# Side-chain requirements of a minibinder against a MerR-type domain

A glutamate projects from a helix at the centre of the site considered here, an acidic side chain on a surface otherwise rich in arginine, lysine and histidine. It belongs to the target, a bacterial HTH merR-type domain-containing protein.

Target sequence: MNSKAAALSIGKLSKKTGCHIETIRYYEKISLLPSPTRTEGGHRLYSKTLQQRLIFICKARGLGFTLEEVRNLLCLTDSSYSCDEVKQVVLGHLDVVKNKISELVRMQNSLESMAGQCTGGSLPQCAAIDSLFDGAES

Starting minibinder, of 65 residues: GEELSEEDEAILDMMIAVIIEAMENGRQFYDFDEGMAWVAQNYPQYRAYYRRFRRRRREREAEAQ

Backbone model:
């Protein structure tokens, strides 16, 4: 028998996805994840569809999408979407990421320059770096 | 896995409601964890839960290793 996913408890879902129970509950409360069914004992059961939806949410969050952007993506996938619609959202986010990389590269270059000055000798040039780490001039 | 006790679920629900209200009033959090930390910092009645929450996370991470 193909082991198509059985419904999972919240604890097993958390373990499977790496998403903490509290975060799963938060996503339910803000309606990002639909409410699961419940056992007769009242325990939440997460269908395969809900499991896949949570995995999508967690992956998108890991890529830096905001919760509102994730909601927009889910709305697109809940409708008769086109690949181009999703592509445009992804490309927009890629531009945000590219800008952040550029900022980090500028930061890296500045730090490498400062460190290069310090490794160039025992001169007071390290005093400028020491002042930066100590805050305002003493 | 482990499920939250009824008492812990109720406290969590209240903390989440505080986070949601704060966001409706214009506050932004990068993620849920930032929201939980903010609630504990600004609402001392939730600090005991927040410490348990942090402890449980450390234990789950250790088990995953």
């Amino acid at each position: 028998m193909n082991s198509k996913a059985a419904a999972l408890s919240i604890g097993k879902l958390s373990k499977k996805t790496g998403c903490h129970i509290e975060t799963i509950r938060y996503y339910e409360k803000i309606s990002l994840l639909p409410s699961p069914t419940r056992t007769e004992g009242g325990h939440r059961l997460y269908s395969k569809t809900l499991q896949q939806r949570l995995i999508f949410i967690c992956k998108a969050r890991g890529l830096g999408f905001t919760l509102e952007e994730v909601r927009n993506l889910l709305c697109l996938t809940d409708s008769s979407y086109s690949c181009d619609e999703v592509k445009q959202v992804v490309l927009g986010h890629l531009d945000v990421v590219k800008n952040k990389i550029s900022e980090l590269v500028r930061m890296q270059n500045s730090l490498e320059s400062m460190a290069g000055q310090c490794t160039g000798g025992s001169l007071p040039q390290c005093a400028a770096i020491d002042s930066l780490f100590d805050g305002a001039e003493s | 896995g482990e499920e939250l006790s009824e008492e812990d679920e109720a406290i969590l629900d209240m903390m989440i409601a505080v986070i949601i209200e704060a966001m409706e009033n214009g506050r932004q959090f990068y993620d849920f964890d930032e929201g939980m930390a903010w609630v504990a910092q600004n609402y001392p009645q939730y600090r005991a839960y927040y410490r348990r929450f942090r402890r449980r996370r450390r234990e789950r991470e250790a088990e995953a290793q």

All structures and effects on binding are computed estimates, plausible perhaps, but not measured.

Initially, binder Leu12, Phe32, Phe53 and Arg56 surround this glutamate, target Glu22. On the binder's first helix, Glu9 pairs with target Arg25 and Arg44, and Asp13 with target Arg25 and Lys29. Each variant is made from, and compared with, the running best, which begins as the starting design.

## 1. Positions 53 and 60

The variant p.Phe53Tyr with p.Arg60Trp, both in the third helix, is superior by the score. Where arginine only grazed target His20, tryptophan lies against target Ser14, Lys15, Gly18 and His20, plausibly burying more surface. Binder Tyr53 stays against target Glu22, to which binder Tyr49 gains a hydrogen bond, while binder Arg57 loses its bond to target Thr23. Both mutations are carried forward, their separate contributions unresolved.

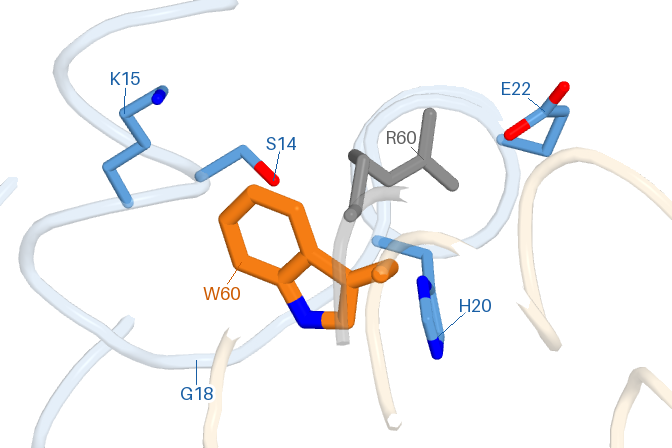
p.Arg60Trp, with the old side chain gray, the new one orange, and target Ser14, Lys15, Gly18, His20 and Glu22 blue. Dashes in these pictures mark polar contacts in a single prediction; the description keeps to bonds found in a majority of the models.

## 2. Position 2

In the N-terminal loop, p.Glu2Leu is predicted to be deleterious. A hydrogen bond between the binder's backbone and that of target Gly11 gives way to simple packing, which may secure the loop less well.

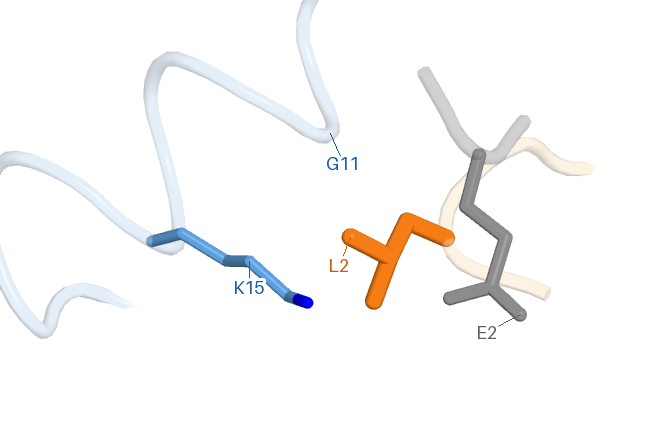
p.Glu2Leu beside target Gly11 and Lys15.

## 3. Positions 57 and 63

With p.Arg57Leu and p.Glu63Ser in the third helix, predicted binding is essentially unchanged. Leucine retains arginine's packing against target His20 but not its hydrogen bond, which therefore seems dispensable here. Neither residue at position 63 engages the target consistently. The mutations are not retained.

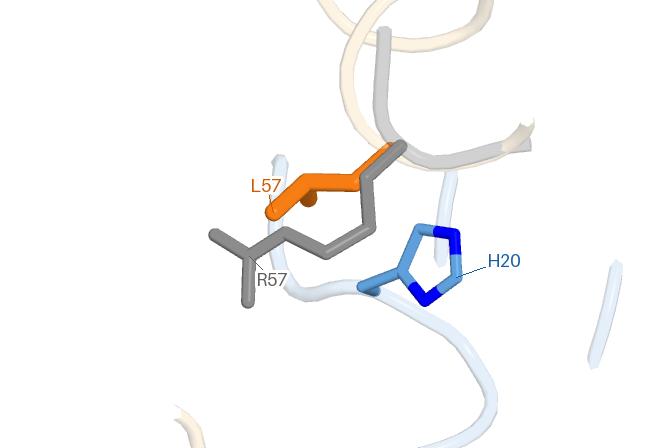
p.Arg57Leu beside target His20.

## 4. Positions 4 and 53

Combining p.Leu4Val with p.Tyr53Thr gives a variant far inferior by the score. The original side chains rest on target Ile21 and Glu22, respectively, and shorter, β-branched replacements might not reach them. This remains conjecture, because the variant cannot be placed reliably on the target.

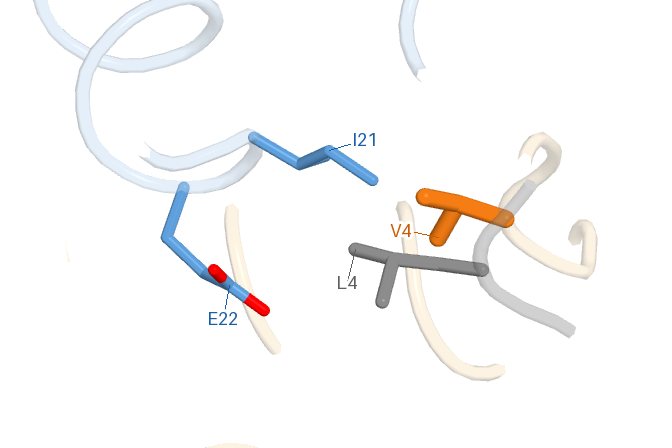
p.Leu4Val near target Ile21 and Glu22.

## 5. Position 9

The first-helix mutation p.Glu9Asp is predicted to be neutral. The shorter acid preserves the salt bridges to target Arg25 and Arg44, although binder Glu3 loses contact with target His43. The running best keeps Glu9.

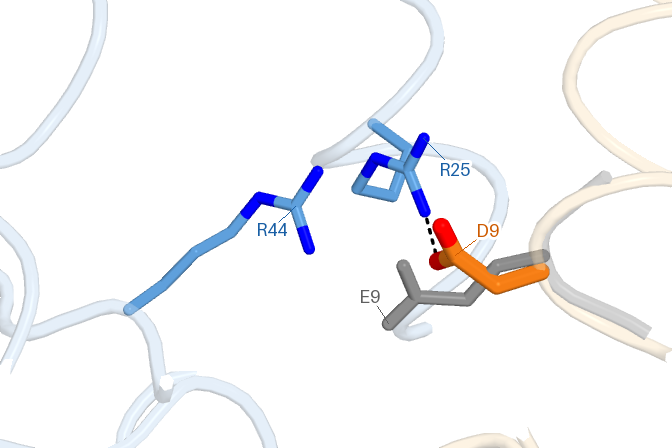
p.Glu9Asp with target Arg25 and Arg44.

## 6. Positions 3 and 30

The loop mutations p.Glu3Asp and p.Tyr30Pro leave predicted binding about the same and are not adopted. Aspartate still touches target Ile10 but no longer His43. The hydrogen bond from position 30 to target Arg61 uses the binder's backbone, which presumably explains why it survives the loss of the tyrosine ring.

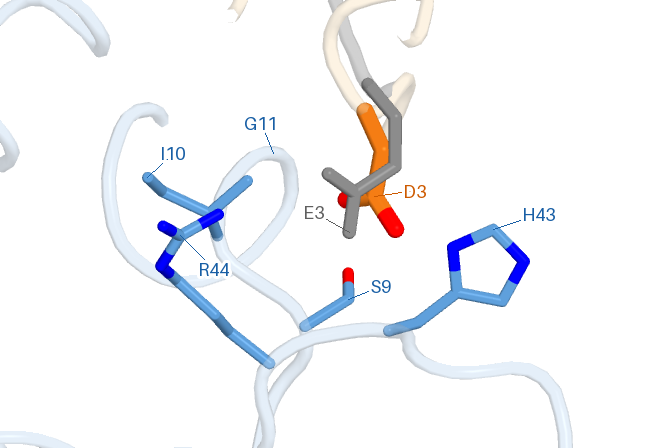
p.Glu3Asp among target Ser9, Ile10, Gly11, His43 and Arg44.

## 7. Position 49

Predicted binding is reduced by p.Tyr49Ile in the third helix. Lacking tyrosine's reach and hydroxyl, isoleucine forfeits the hydrogen bond to target Glu22. Binder Phe32 also parts from target Thr23, and binder Trp60 from target Ser14 and Lys15, suggesting a wider loosening.

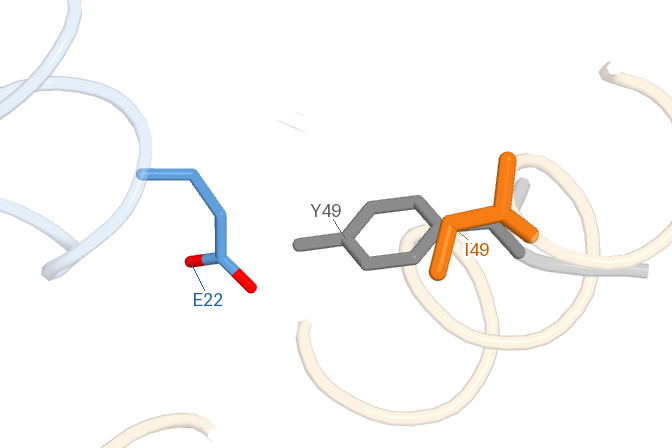
p.Tyr49Ile near target Glu22.

## 8. Positions 9 and 53

The pair p.Glu9Tyr and p.Tyr53Asp is inferior by the score. Position 9 exchanges its salt bridges with target Arg25 and Arg44 for packing against target Ile21, while binder Asp53 brings a negative charge close to target Glu22. Lost attraction and new repulsion could both contribute, as could the contacts lost with target His43 and Lys15.

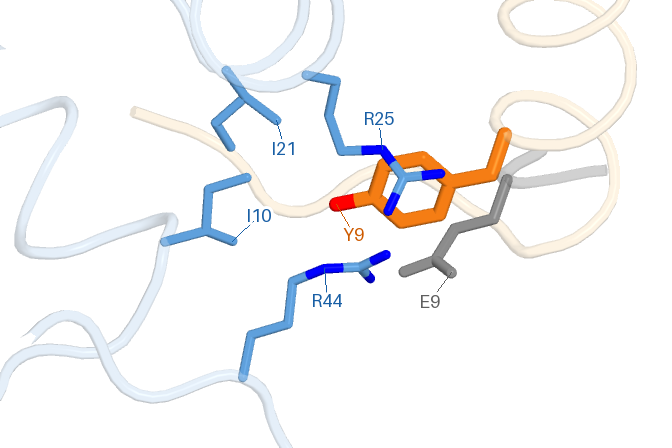
p.Glu9Tyr among target Ile10, Ile21, Arg25 and Arg44.

## 9. Positions 12 and 13

Together, p.Leu12Glu and p.Asp13Trp in the first helix are predicted to be strongly deleterious. No dependable arrangement of the complex emerges, so only the former contacts offer clues. An acid replaces the leucine that lay against target Glu22 and Arg25, and a bulky, uncharged ring replaces the acidic partner of target Arg25 and Lys29. Either could be disruptive.

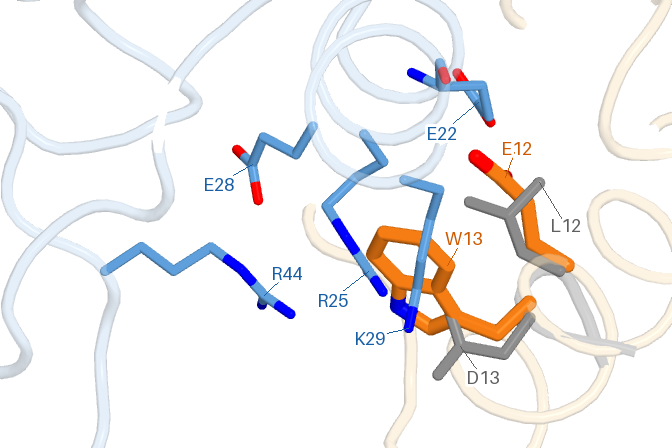
p.Leu12Glu and p.Asp13Trp laid onto the earlier design's pose, with target Glu22, Arg25, Glu28, Lys29 and Arg44.

## 10. Positions 3 and 13

With p.Glu3His and p.Asp13Glu, predicted binding is reduced. Histidine keeps the contact with target His43 but loses Ile10, and binder Glu13 still bridges to target Arg25 and Lys29. These modest changes do not clearly explain the result.

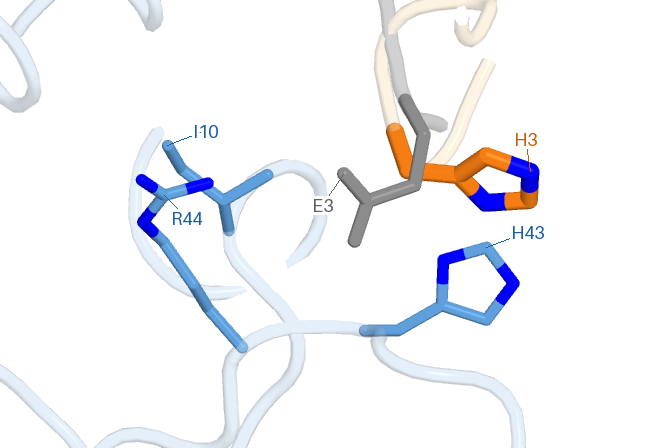
p.Glu3His near target Ile10, His43 and Arg44.

## 11. Positions 13 and 63

The variant carrying p.Asp13Trp and p.Glu63Asp is far inferior by the score, and its position on the target is uncertain. Binder Glu63 had no stable contact and its replacement is conservative. Suspicion thus falls again on tryptophan, which removes the charge facing target Arg25 and Lys29 and may crowd them.

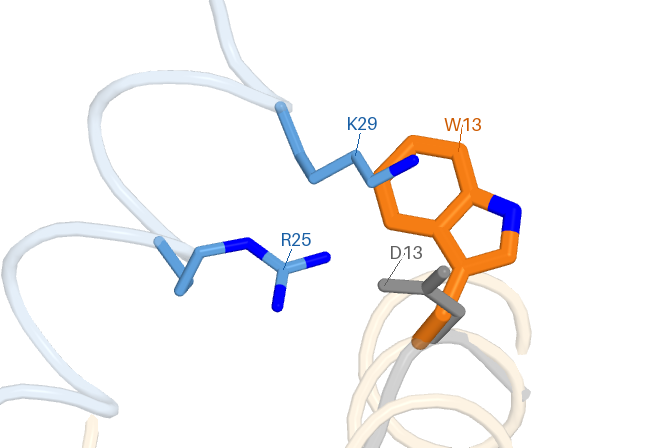
p.Asp13Trp laid onto the earlier design's pose, beside target Arg25 and Lys29.

## 12. Position 16

In the first helix, p.Ile16Tyr is predicted to be deleterious. Tyrosine keeps isoleucine's contacts with target Arg25, Tyr26 and Lys29 and adds hydrogen bonds to the target backbone at Glu22 and Tyr26. However, binder Leu12, Asp13 and Trp60 lose their interactions with target Arg25, Lys29 and Ser14, respectively. The larger ring may gain its bonds by displacing the rest of the interface.

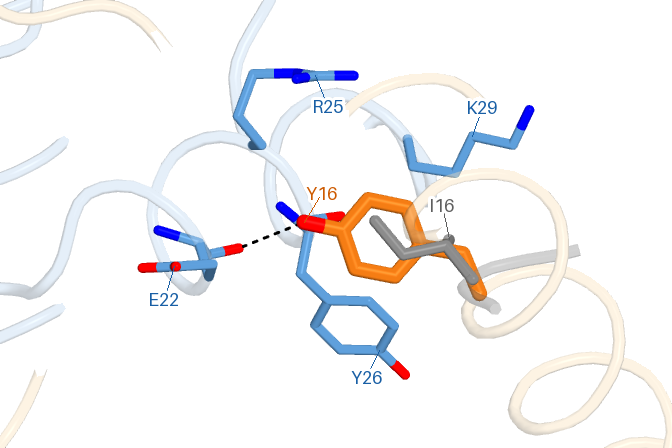
p.Ile16Tyr with target Glu22, Arg25, Tyr26 and Lys29.

## 13. Positions 16 and 60

Pairing p.Ile16His with p.Trp60Leu reduces predicted binding. Histidine retains isoleucine's packing and bonds to the backbone of target Glu22, while leucine lacks tryptophan's contact with target Ser14. New packing by binder Ile20, Tyr49 and Tyr53 evidently does not compensate. The cost may lie in burying a polar ring at 16, covering less surface at 60, or both.

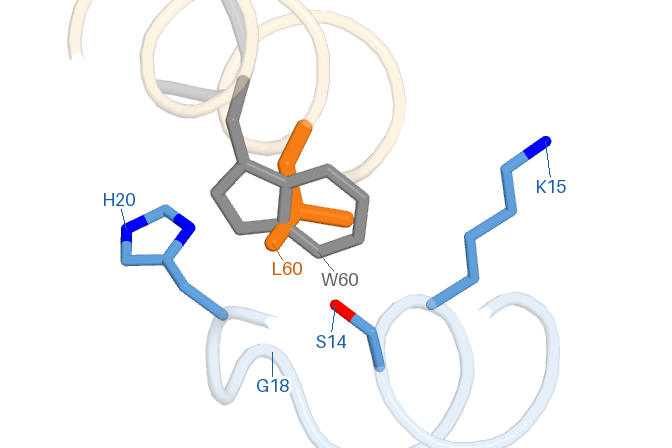
p.Trp60Leu beside target Ser14, Lys15, Gly18 and His20.

## 14. Positions 4 and 13

The combination of p.Leu4His and p.Asp13Asn is predicted to be severely deleterious. Histidine only brushes target Ile21, where leucine was seated, and asparagine offers a hydrogen bond to target Arg25 in place of aspartate's salt bridges. Binder Tyr49 also loses its bond to target Glu22. Weaker hydrophobic and electrostatic anchoring may both be involved.

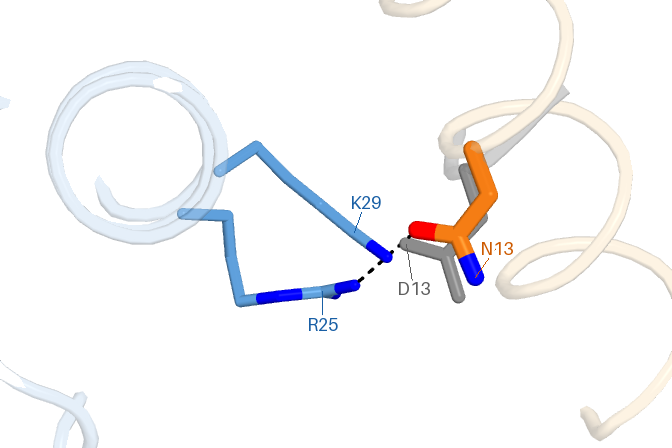
p.Asp13Asn beside target Arg25 and Lys29.

## 15. Positions 32 and 53

With p.Phe32Val and p.Tyr53Met, predicted binding is improved. Valine, in the second helix, keeps contact with target Thr23 and Tyr26 but leaves Glu22, against which methionine now lies. Binder Arg57 gains a salt bridge to that glutamate and binder Ile20 reaches target Tyr26, although binder Asp13 loses target Lys29. Removing aromatic bulk may let the helices settle more closely. The mutations are carried forward as a pair.

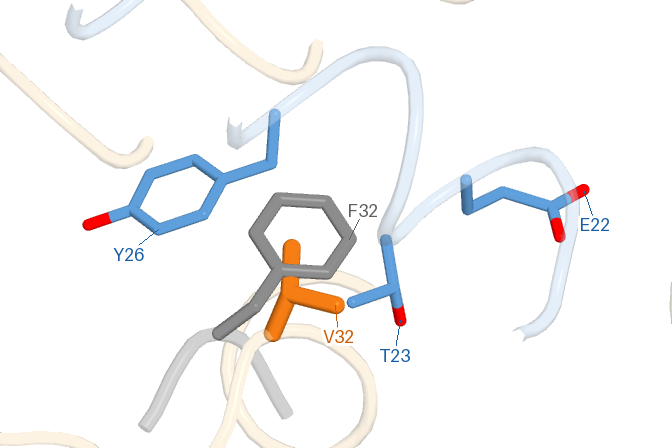
p.Phe32Val with target Glu22, Thr23 and Tyr26.

## 16. Position 9

On this background, p.Glu9Asp is superior by the score and joins the running best. Binder Glu9 by now bridges only to target Arg44, whereas aspartate engages Arg25 as well. Binder Val32 and Met36 also gain contact with target Glu22, and binder Trp60 with target Gly11. The same mutation was neutral earlier, perhaps because there was then no missing bridge at this position to restore.

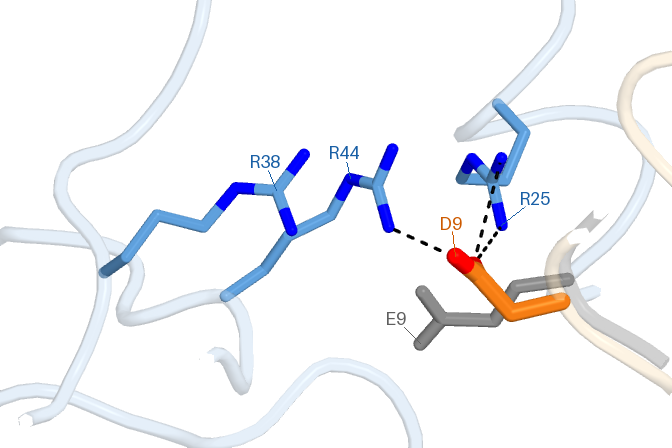
p.Glu9Asp with target Arg25, Arg38 and Arg44.

## 17. Positions 56 and 57

The third-helix mutations p.Arg56Tyr and p.Arg57Ser greatly reduce predicted binding. The arginines formed salt bridges with target Glu22 and lay against target Ile21 and His20, respectively, but neither replacement maintains a contact. New hydrogen bonds from binder Glu3 to target His43 and from binder Asp33 to target His20 seem a poor substitute for that charge pairing.

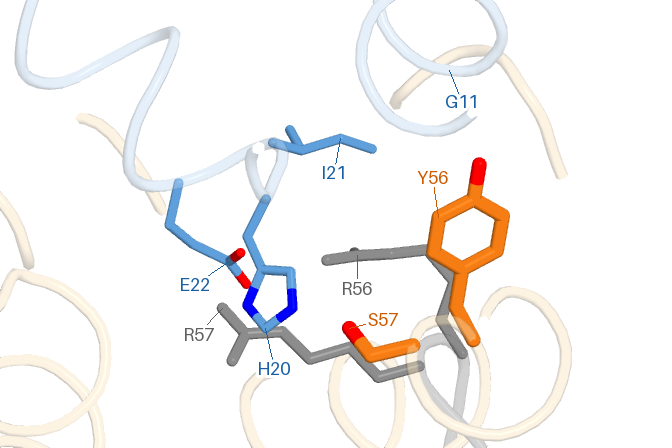
p.Arg56Tyr and p.Arg57Ser near target Gly11, His20, Ile21 and Glu22.

## The resulting design and its interface

The best design overall is variant 16, which carries p.Glu9Asp, p.Phe32Val, p.Phe53Met and p.Arg60Trp relative to the start. It is far superior to the starting design by the score, and its interface is predicted with confidence.

Final sequence: GEELSEEDDAILDMMIAVIIEAMENGRQFYDVDEGMAWVAQNYPQYRAYYRRMRRRRREWEAEAQ

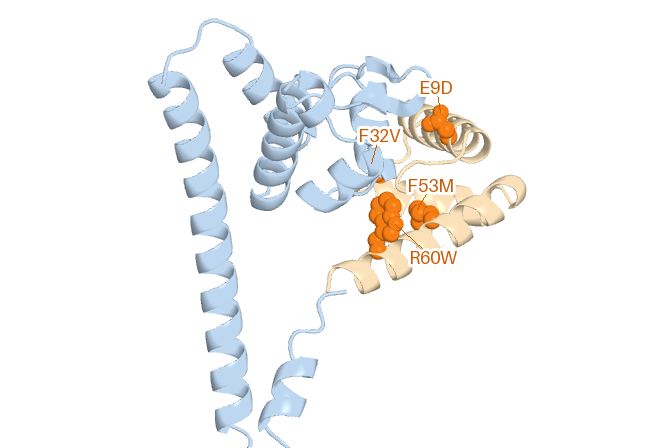
The final complex, with the target pale blue, the binder pale orange and the side chains that differ from the start as orange spheres.

The predictions favor a binder that encloses target Glu22, with arginines at 56 and 57 supplying opposite charge, Tyr49 a hydrogen bond, and Leu12, Val32, Met36 and Met53 nonpolar packing. They also favor short acids at binder positions 9 and 13, both facing target Arg25 and the former reaching Arg44. Around this core, binder Ile16 and Ile20 provide aliphatic cover for target Tyr26 and Lys29, binder Leu4 meets target Ile21, and the broad ring of binder Trp60 joins Glu2 against target Gly11 and Lys15.

The predictions disfavor leucine at binder position 2, isoleucine at 49, rings at 16 and the joint removal of Arg56 and Arg57. On the evidence of paired mutations, they also argue against uncharged residues at 9 or 13 and acids beside target Glu22. An added hydrogen bond is no guarantee of better predicted binding, and a neutral mutation can merit another test once its surroundings change.